# Mutations in a minibinder against an AraC-family regulator

The target is an AraC-family transcriptional regulator from Rhizobiaceae, possibly a single domain of the protein. Its site is a largely helical surface of aromatic and aliphatic side chains, bordered by charged residues.

Target sequence: MSRRAFTRFFRRETGVSFLDWRQHAIVFASLPRLSAGQPVTSVALEAGYRNIGAFTTMFRRVIGLPPKRYAQKGRPSAKR

Starting minibinder, 77 residues: MSIREKLKKLLKSGYKALKYLFKHTGFDNEKVKKLLKILEDILDDDEVDEDYLAEILKQVLEVFDFAEKEEEEEEEE

The predicted pose of the binder on its target:
């Protein structure tokens, strides 16, 4: 299967581009580690970002908060 | 939309695409089969922990990164 066939299928079935889905998925998959108090640099690296600034920019766009702020909100017993 | 709802939406989209890969490529392996079964279970369950949803989403991403790289090597050369 070609990359173009897959990405066209993905867009048709989901309504979003594969690139956009992948970026959102990376951010959302990183949330537990941030909430558990892992450093943002470690979380970014595990998500495949060598540049923490790029991760931070994407995270803020998707979540609405920088990852450092998100981690702070989740740390004190997960706001329960 | 809440984080849980976003996670489930992303997982649902990922499930559809993963199922397509499973049916239409040489990506028919035990890891993918197991992941598809897990997705079917968690997408139908409103009580799944958010951390578990996020962990499964990470695993789906890893499958797509591998598949995308393989397809690029075949197609774009």
């Amino acid at each position: 299967m070609s990359r173009r066939a897959f990405t066209r299928f993905f867009r048709r079935e989901t309504g979003v581009s594969f690139l956009d889905w992948r970026q959102h998925a990376i951010v959302f998959a990183s949330l537990p580690r941030l909430s558990a108090g892992q450093p943002v640099t470690s979380v970014a690296l595990e998500a495949g970002y060598r540049n923490i600034g790029a991760f931070t920019t994407m995270f803020r766009r998707v979540i609405g908060l920088p990852p450092k702020r998100y981690a702070q909100k989740g740390r004190p017993s997960a706001k329960r | 939309m809440s984080i849980r709802e976003k996670l489930k939406k992303l997982l649902k989209s990922g499930y559809k695409a993963l199922k397509y890969l499973f049916k239409h490529t040489g990506f028919d392996n035990e890891k993918v089969k197991k992941l598809l079964k897990i997705l079917e279970d968690i997408l139908d369950d409103d009580e799944v922990d958010e951390d578990y949803l996020a962990e499964i989403l990470k695993q789906v991403l890893e499958v797509f990164d591998f598949a995308e790289k393989e397809e690029e090597e075949e197609e774009e050369e």

The binder's first helix lies against target Phe6, Phe9, Phe10, Trp21 and Phe28. Its third helix runs from target Pro32 past Ala25, Trp21 and Phe18 to Met1, forming salt bridges with Arg22 and Arg3.

All structures and binding effects described here are computed predictions, not laboratory measurements. Each candidate carries mutations to the best binder so far, the current lead, and is compared with it.

## L21F, A54S, L57G and E75D

Binder Leu21 contacts target Met1 and Phe6, Ala54 meets target Ala29 and Pro32, and Leu57 covers target Ala25 and Phe28; Glu75 has no stable partner. Predicted affinity is flagged as sharply down, and the starting design remains the lead.

The pose shifts. Phe21 meets target Phe6 and Phe9, but Ser54 and Gly57 only graze the surface. Glycine plausibly costs both packing and helix stability, although its effect is not isolated.

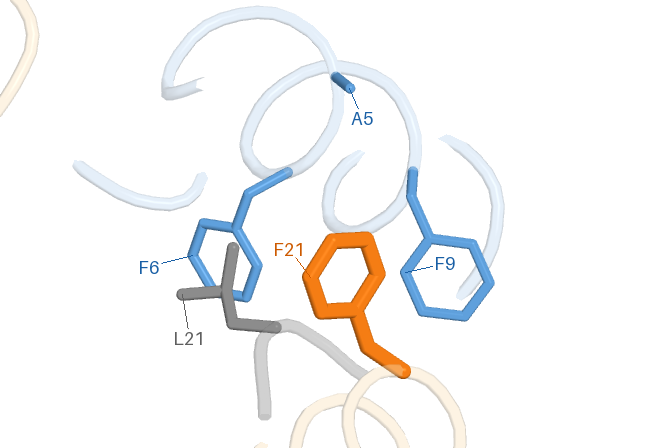
L21F near target Phe6 and Phe9, with the old binder overlaid on the new pose (old side chain gray, new orange, target residues blue). Dashes in these pictures mark polar contacts in a single prediction; the text counts only contacts that most of the models share.

## L7D, L61Y and E76Q

Binder Leu7 rests on target Phe28, and Leu61 on target Trp21, Arg22, Ala25 and Ile26; Glu76 makes no lasting contact. With these mutations, modelled binding suffers, and they are dropped.

Asp7 stays beside target Phe28, but the binder moves and its Ile3 and Lys6 leave that ring. Tyr61 loses target Arg22. A carboxylate against an aromatic face, or excess bulk at position 61, could be responsible.

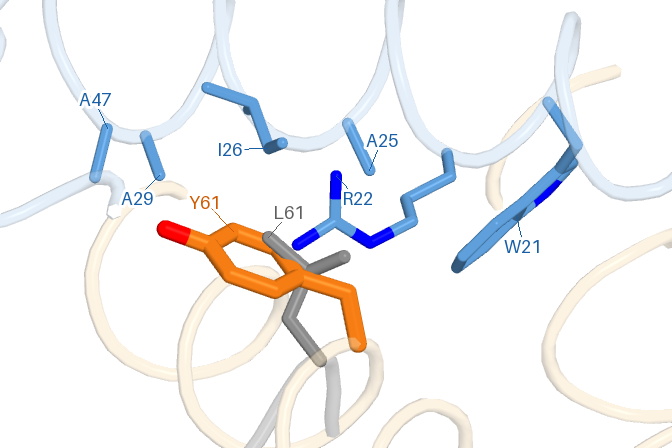
L61Y beside target Trp21, Arg22, Ala25 and Ile26.

## K6Y, A17V, K58R and E75F

Binder Lys6 touches target Phe28, Ala17 touches target Phe6 and Phe10, and Lys58 lies against target Arg33; Glu75 is free. The computed binding verdict is steady, so the lead stands.

Val17 adds target Phe9, while binder Leu57 loses target Phe28. Tyr6 keeps the same partner, Arg58 preserves the like-charge pairing, and Phe75 finds no hold. Small gains and losses may cancel.

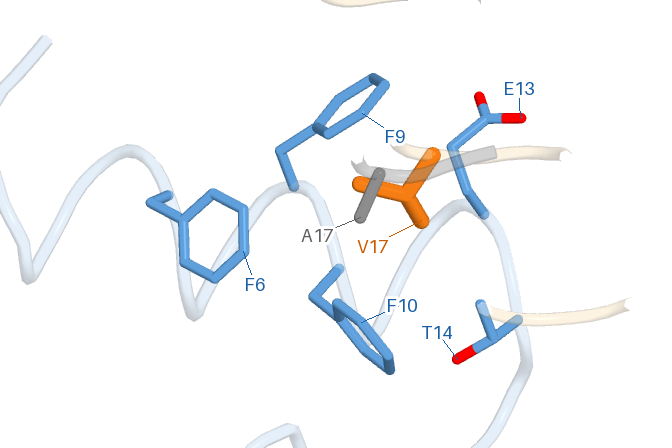
A17V among target Phe6, Phe9 and Phe10.

## K9I, L10A, D51N and L61I

Binder Leu10 contacts target Trp21, His24 and Phe28, Asp51 meets target Pro32, and Leu61 sits centrally over target Ala25 and its neighbours; Lys9 is unengaged. Per the model, these mutations probably leave affinity unaltered, and none is kept.

Ala10 retains only the backbone hydrogen bond to target Trp21, and Ile61 only target Ala25 and Ile26. New contacts from binder Ser13 to target Phe10 and Trp21 may compensate.

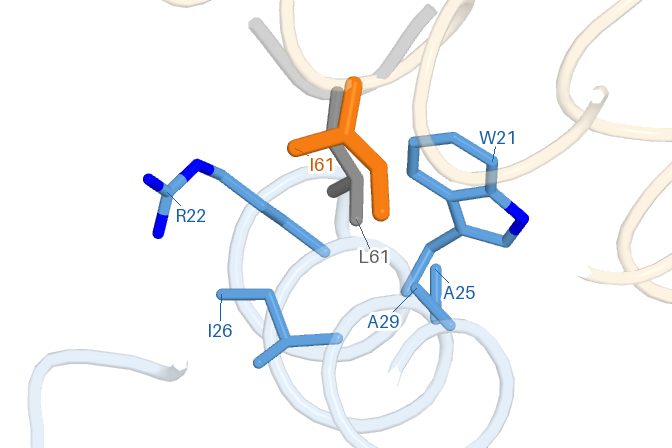
L61I near target Trp21, Ala25 and Ile26.

## K6R, T25N, D51N and E68L

Binder Lys6, Thr25 and Asp51 touch target Phe28, Met1 and Pro32, respectively, and Glu68 forms a salt bridge with target Arg3. This candidate is predicted to bind more tightly and becomes the current lead.

Leu68 trades the salt bridge for packing against target Arg3, Phe6 and Phe18, and Arg6 adds a hydrogen bond to the backbone of target Val62. Both asparagines keep the earlier contacts. Covering aromatic surface with leucine is a plausible source of the gain, though no mutation is tested alone.

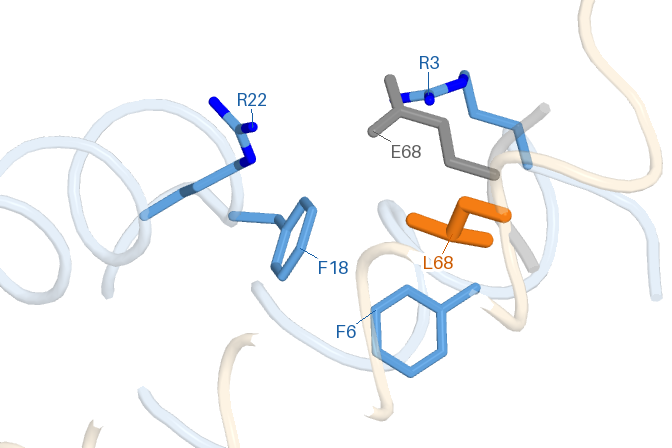
E68L beside target Arg3, Phe6 and Phe18.

## L10K, Y20G, L57V and E71P

Binder Leu10 and Leu57 both touch target Trp21, Tyr20 contacts target Met1 and Phe9, and Glu71 meets target Met1 and Ser2. Computed affinity registers a large fall, and the candidate is discarded.

In a shifted pose, Lys10 pairs with target Asp20 but leaves Phe28, while Val57 meets target Ala25 and Phe28. Gly20 and Pro71 lose stable contact. Both residues tend to destabilize helices, which may compound the lost packing.

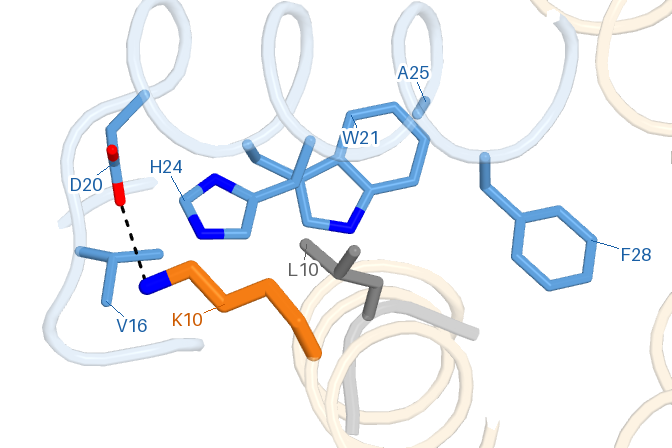
L10K near target Val16, Asp20, Trp21 and His24.

## D41E and E71I

Binder Asp41, in the second helix, is off the interface. Glu71 touches target Met1 and Ser2 and hydrogen-bonds to the Met1 backbone. With this pair, predicted binding improves, and both mutations are carried forward.

Ile71 gives up the hydrogen bond and lies along target Met1, Ser2 and Arg3. Because Glu41 remains out of contact, nonpolar packing at position 71 is the likelier explanation.

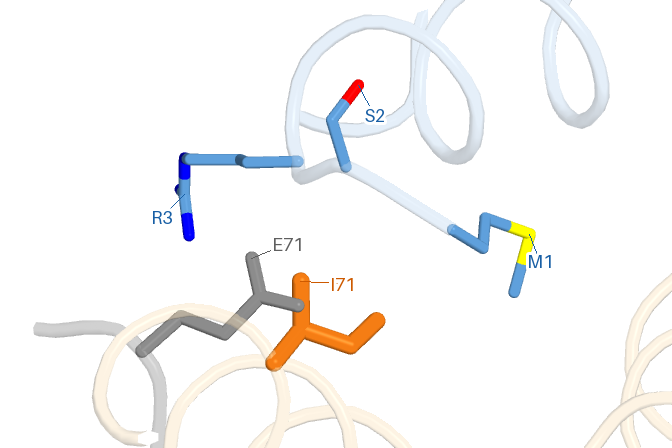
E71I alongside target Met1, Ser2 and Arg3.

## H24E and L61I

In the current lead, His24 touches target Met1, and Leu61 contacts target Arg22, Ala25 and Ile26. The verdict on modelled binding is little change, and the lead is retained.

Glu24 disengages, and Ile61 exchanges target Arg22 for Trp21. The histidine contact appears dispensable, and either leucine isomer seems to suit this hydrophobic patch.

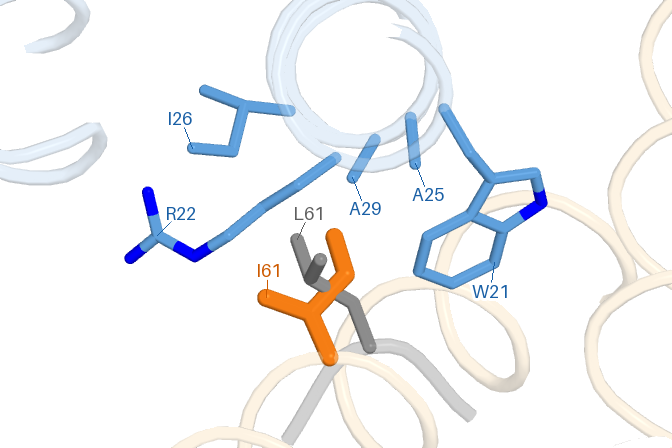
L61I with target Trp21, Arg22, Ala25 and Ile26.

## L7I, H24E and F64L

Binder Leu7 meets target Phe28, His24 meets target Met1, and Phe64 sits among target Phe6, Phe18 and Trp21. According to the model, affinity probably stays the same, so the set is not adopted.

Ile7 keeps its partner, Glu24 again detaches, and Leu64 holds target Phe18 and Trp21 without Phe6. Position 64 apparently can manage with a nonpolar side chain that lacks a ring.

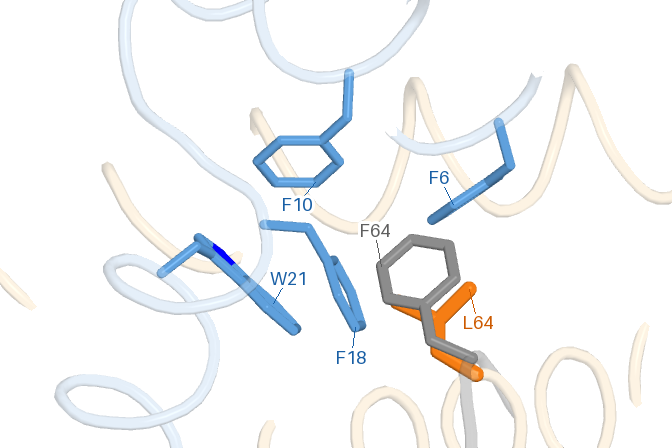
F64L among target Phe6, Phe10, Phe18 and Trp21.

## A17F, Y20H and E75Q

Binder Ala17, Tyr20 and Glu75 now touch target Phe10, Phe9 and Ser2, respectively. The resulting binder is expected to hold the target more tightly and takes over as the current lead.

Phe17 spans target Phe6, Phe9, Phe10 and Glu13. His20 contacts target Phe9 and Glu13, Gln75 only brushes the target's N terminus, and binder Ile71 gains target Phe6. The new phenyl ring probably fills space in the aromatic cluster that alanine leaves open.

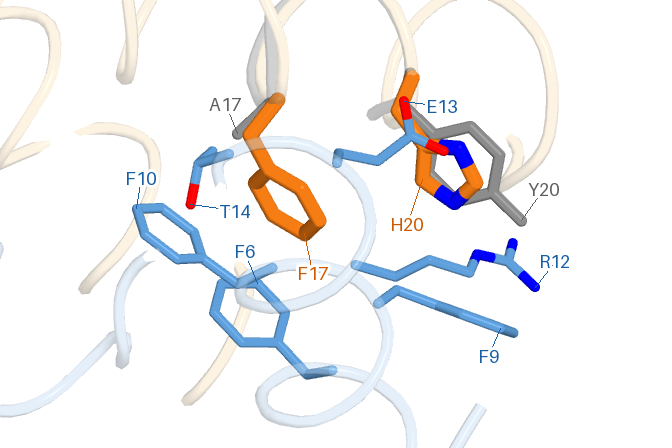
A17F and Y20H against target Phe6, Phe9, Phe10 and Glu13.

## L7Q, S13G, F17G and I71V

Binder Leu7 touches target Phe28, Ser13 touches target Thr14, Phe17 occupies the aromatic cluster, and Ile71 meets target Met1, Ser2 and Phe6. Predicted affinity is marked down, and the lead is unchanged.

Gln7 keeps its contact, but both glycines merely skim the target, and Val71 retains only target Ser2. Losing the ring while placing two glycines in the first helix is the likely cost.

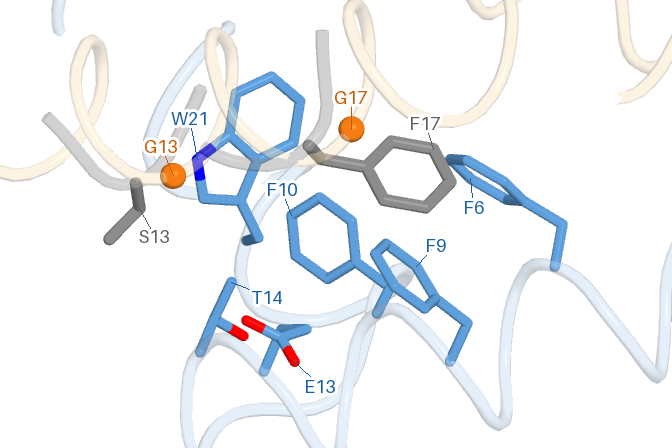
F17G and S13G near target Phe6, Phe9, Phe10 and Thr14.

## H20Y and Q75E

Binder His20 lies against target Phe9 and Glu13, while Gln75 scarcely reaches the target's N terminus. As for this pair, computed binding is essentially unaffected, and neither is kept.

Tyr20 has the same partners, and Glu75 touches target Ser2 and hydrogen-bonds to the Arg3 backbone. These reversions leave A17F as the only difference from the previous lead, pointing to it as the source of that gain.

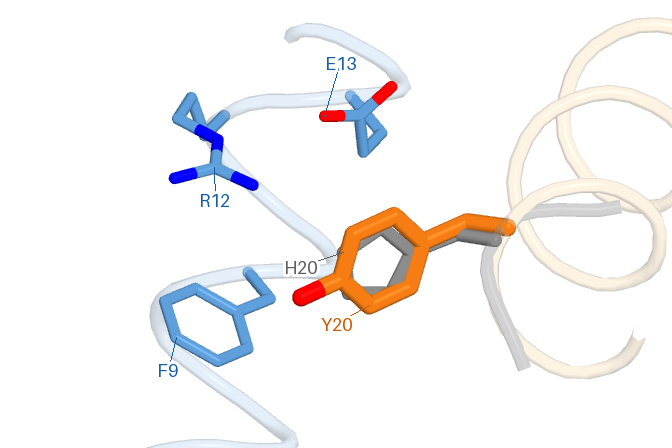
H20Y beside target Phe9, Arg12 and Glu13.

## L61M, D65Y and I71E

Binder Leu61 contacts target Trp21, Arg22, Ala25 and Ile26, Asp65 forms a salt bridge with target Arg22, and Ile71 reaches target Met1, Ser2 and Phe6. The model's verdict is worsened binding, so the candidate is set aside.

Met61 leaves target Arg22, and Tyr65 hardly reaches it. Glu71 bonds to the backbone of target Ser2 but loses Phe6. The broken salt bridge and reduced nonpolar packing may both contribute.

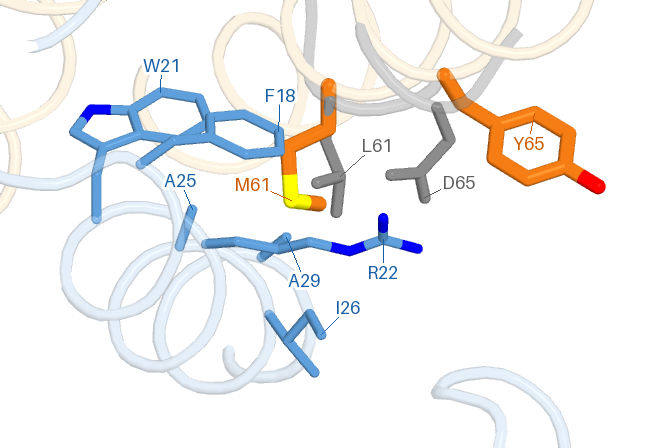
L61M and D65Y near target Trp21, Arg22, Ala25 and Ile26.

## L7I and H20Y

Binder Leu7 rests on target Phe28, and His20 on target Phe9 and Glu13. Per the model, these mutations are unlikely to alter affinity, and the current lead stays.

Ile7 and Tyr20 reproduce those contacts, suggesting that both positions tolerate side chains of similar shape.

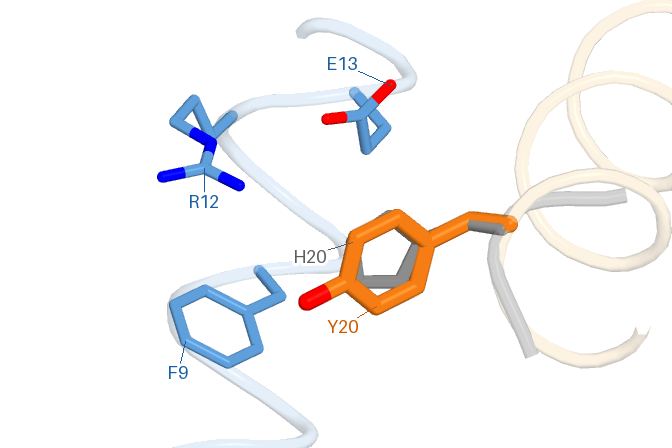
H20Y next to target Phe9 and Glu13.

## S2T, R6T, H20F and I71V

Binder Ser2 has no stable partner, while Arg6 touches target Phe28 and bonds to the Val62 backbone. His20 meets target Phe9 and Glu13, and Ile71 meets target Met1, Ser2 and Phe6. This candidate is predicted to bind much like the current lead and does not replace it.

Thr6 loses the hydrogen bond, Val71 loses target Phe6, and Phe20 keeps both partners. Neither lost contact therefore seems essential.

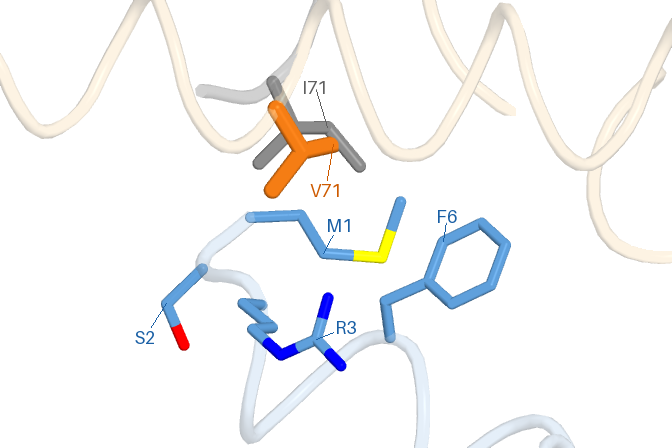
I71V near target Met1, Ser2 and Phe6.

## E55D, L61A and Q75F

Binder Glu55 forms a salt bridge with target Arg33, Leu61 covers the patch around target Ala25, and Gln75 makes only glancing contact. Modelled affinity is flagged as down, and the mutations are dropped.

The shorter Asp55 loses its bridge, Ala61 reaches only target Trp21, and Phe75 touches target Ser2. Uncovering target Ala25 and Ile26 probably matters, though the lost charge pair may share the blame.

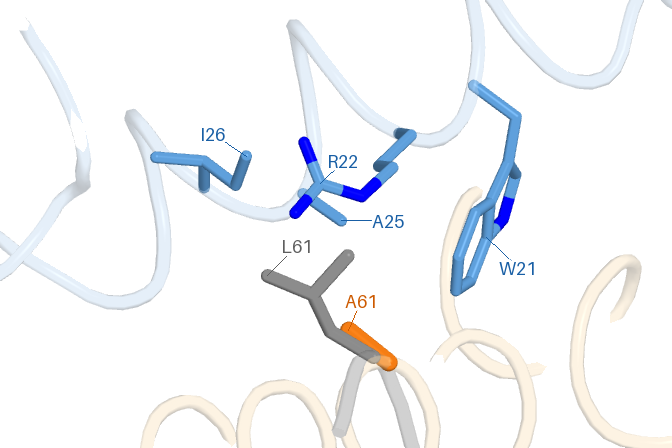
L61A facing target Trp21, Arg22, Ala25 and Ile26.

## S13L, F17H, H20K and F64Y

Binder Ser13 touches target Thr14, Phe17 and His20 share target Phe9 and Glu13, and Phe64 contacts target Phe6, Phe10, Phe18 and Trp21. Under these mutations, predicted binding suffers, and the lead holds.

Leu13 adds target Trp21, Lys20 forms a salt bridge with target Glu13, and His17 and Tyr64 keep their aromatic neighbours, though binder Leu57 and Lys58 lose some packing. The contacts do not clearly explain the decline; burying polar groups among the rings may be unfavorable.

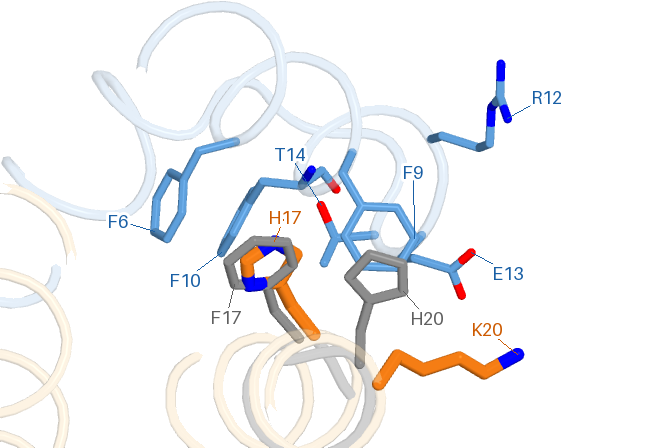
F17H and H20K near target Phe6, Phe9, Phe10 and Glu13.

## F17A and I71E

Binder Phe17 contacts target Phe6, Phe9, Phe10 and Glu13, and Ile71 contacts target Met1, Ser2 and Phe6. The computed verdict is weaker binding, and neither reversion is kept.

Ala17 retains target Phe9 and Phe10, and Glu71 retains target Met1 and Ser2, but neither reaches Phe6. This fits the inference that nonpolar packing at these positions underlies the earlier gains.

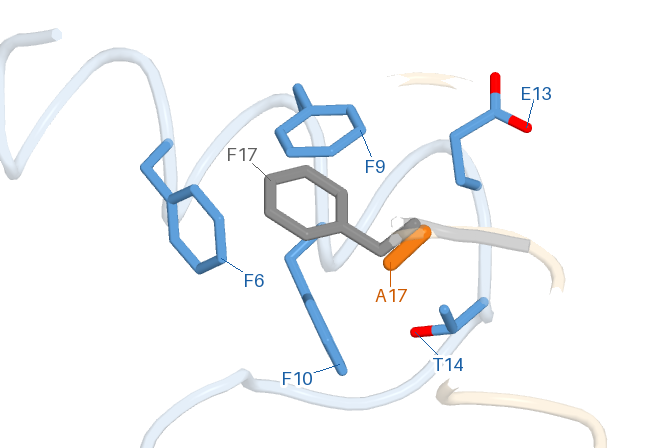
F17A among target Phe6, Phe9 and Phe10.

## The final design and what the target wants

The best design is the candidate that introduces A17F, Y20H and E75Q, inheriting K6R, T25N, D41E, D51N, E68L and E71I. It is predicted to bind far better than the starting design, with a confidently modelled interface.

Final sequence: MSIRERLKKLLKSGYKFLKHLFKHNGFDNEKVKKLLKILEEILDDDEVDENYLAEILKQVLEVFDFALKEIEEEQEE

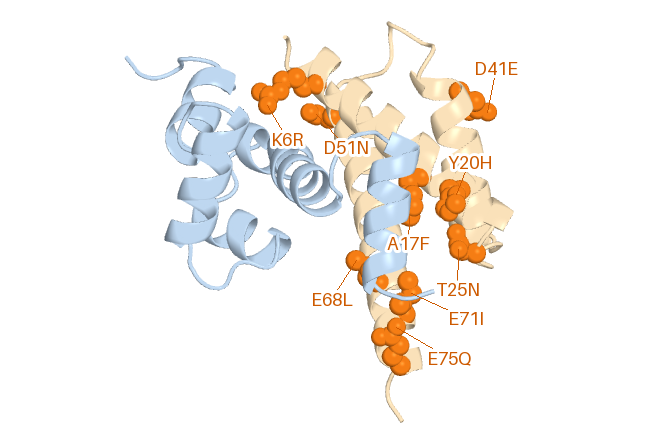
The final complex, with the target pale blue, the binder pale orange and side chains that differ from the start as orange spheres.

The predictions favor hydrophobic coverage of target Phe6, Phe9, Phe10, Phe18 and Trp21. On the binder, this means phenylalanine at position 17, the best-supported single gain, with phenylalanine or leucine at 64, probably leucine at 68, and isoleucine or valine at 71. Leucine or isoleucine at 61 covers target Ala25 and Ile26, while binder Leu7, Leu10 and Leu57 extend the packing to target Phe28. Binder position 20 accepts histidine, tyrosine or phenylalanine, and positions 6 and 75 appear permissive.

At the rim, binder Glu55, Asp65 and Glu72 pair with target Arg33, Arg22 and Arg3, respectively. Mutations removing either of the first two bridges occur in poorer candidates, although the Glu55 bridge also disappears once without a predicted penalty.

The predictions disfavor glycine or proline in the contacting helices, and small or polar replacements for binder Phe17. Aspartate at 7, lysine at 10, and alanine, methionine or tyrosine at 61 also merit caution, although each appears only alongside other mutations.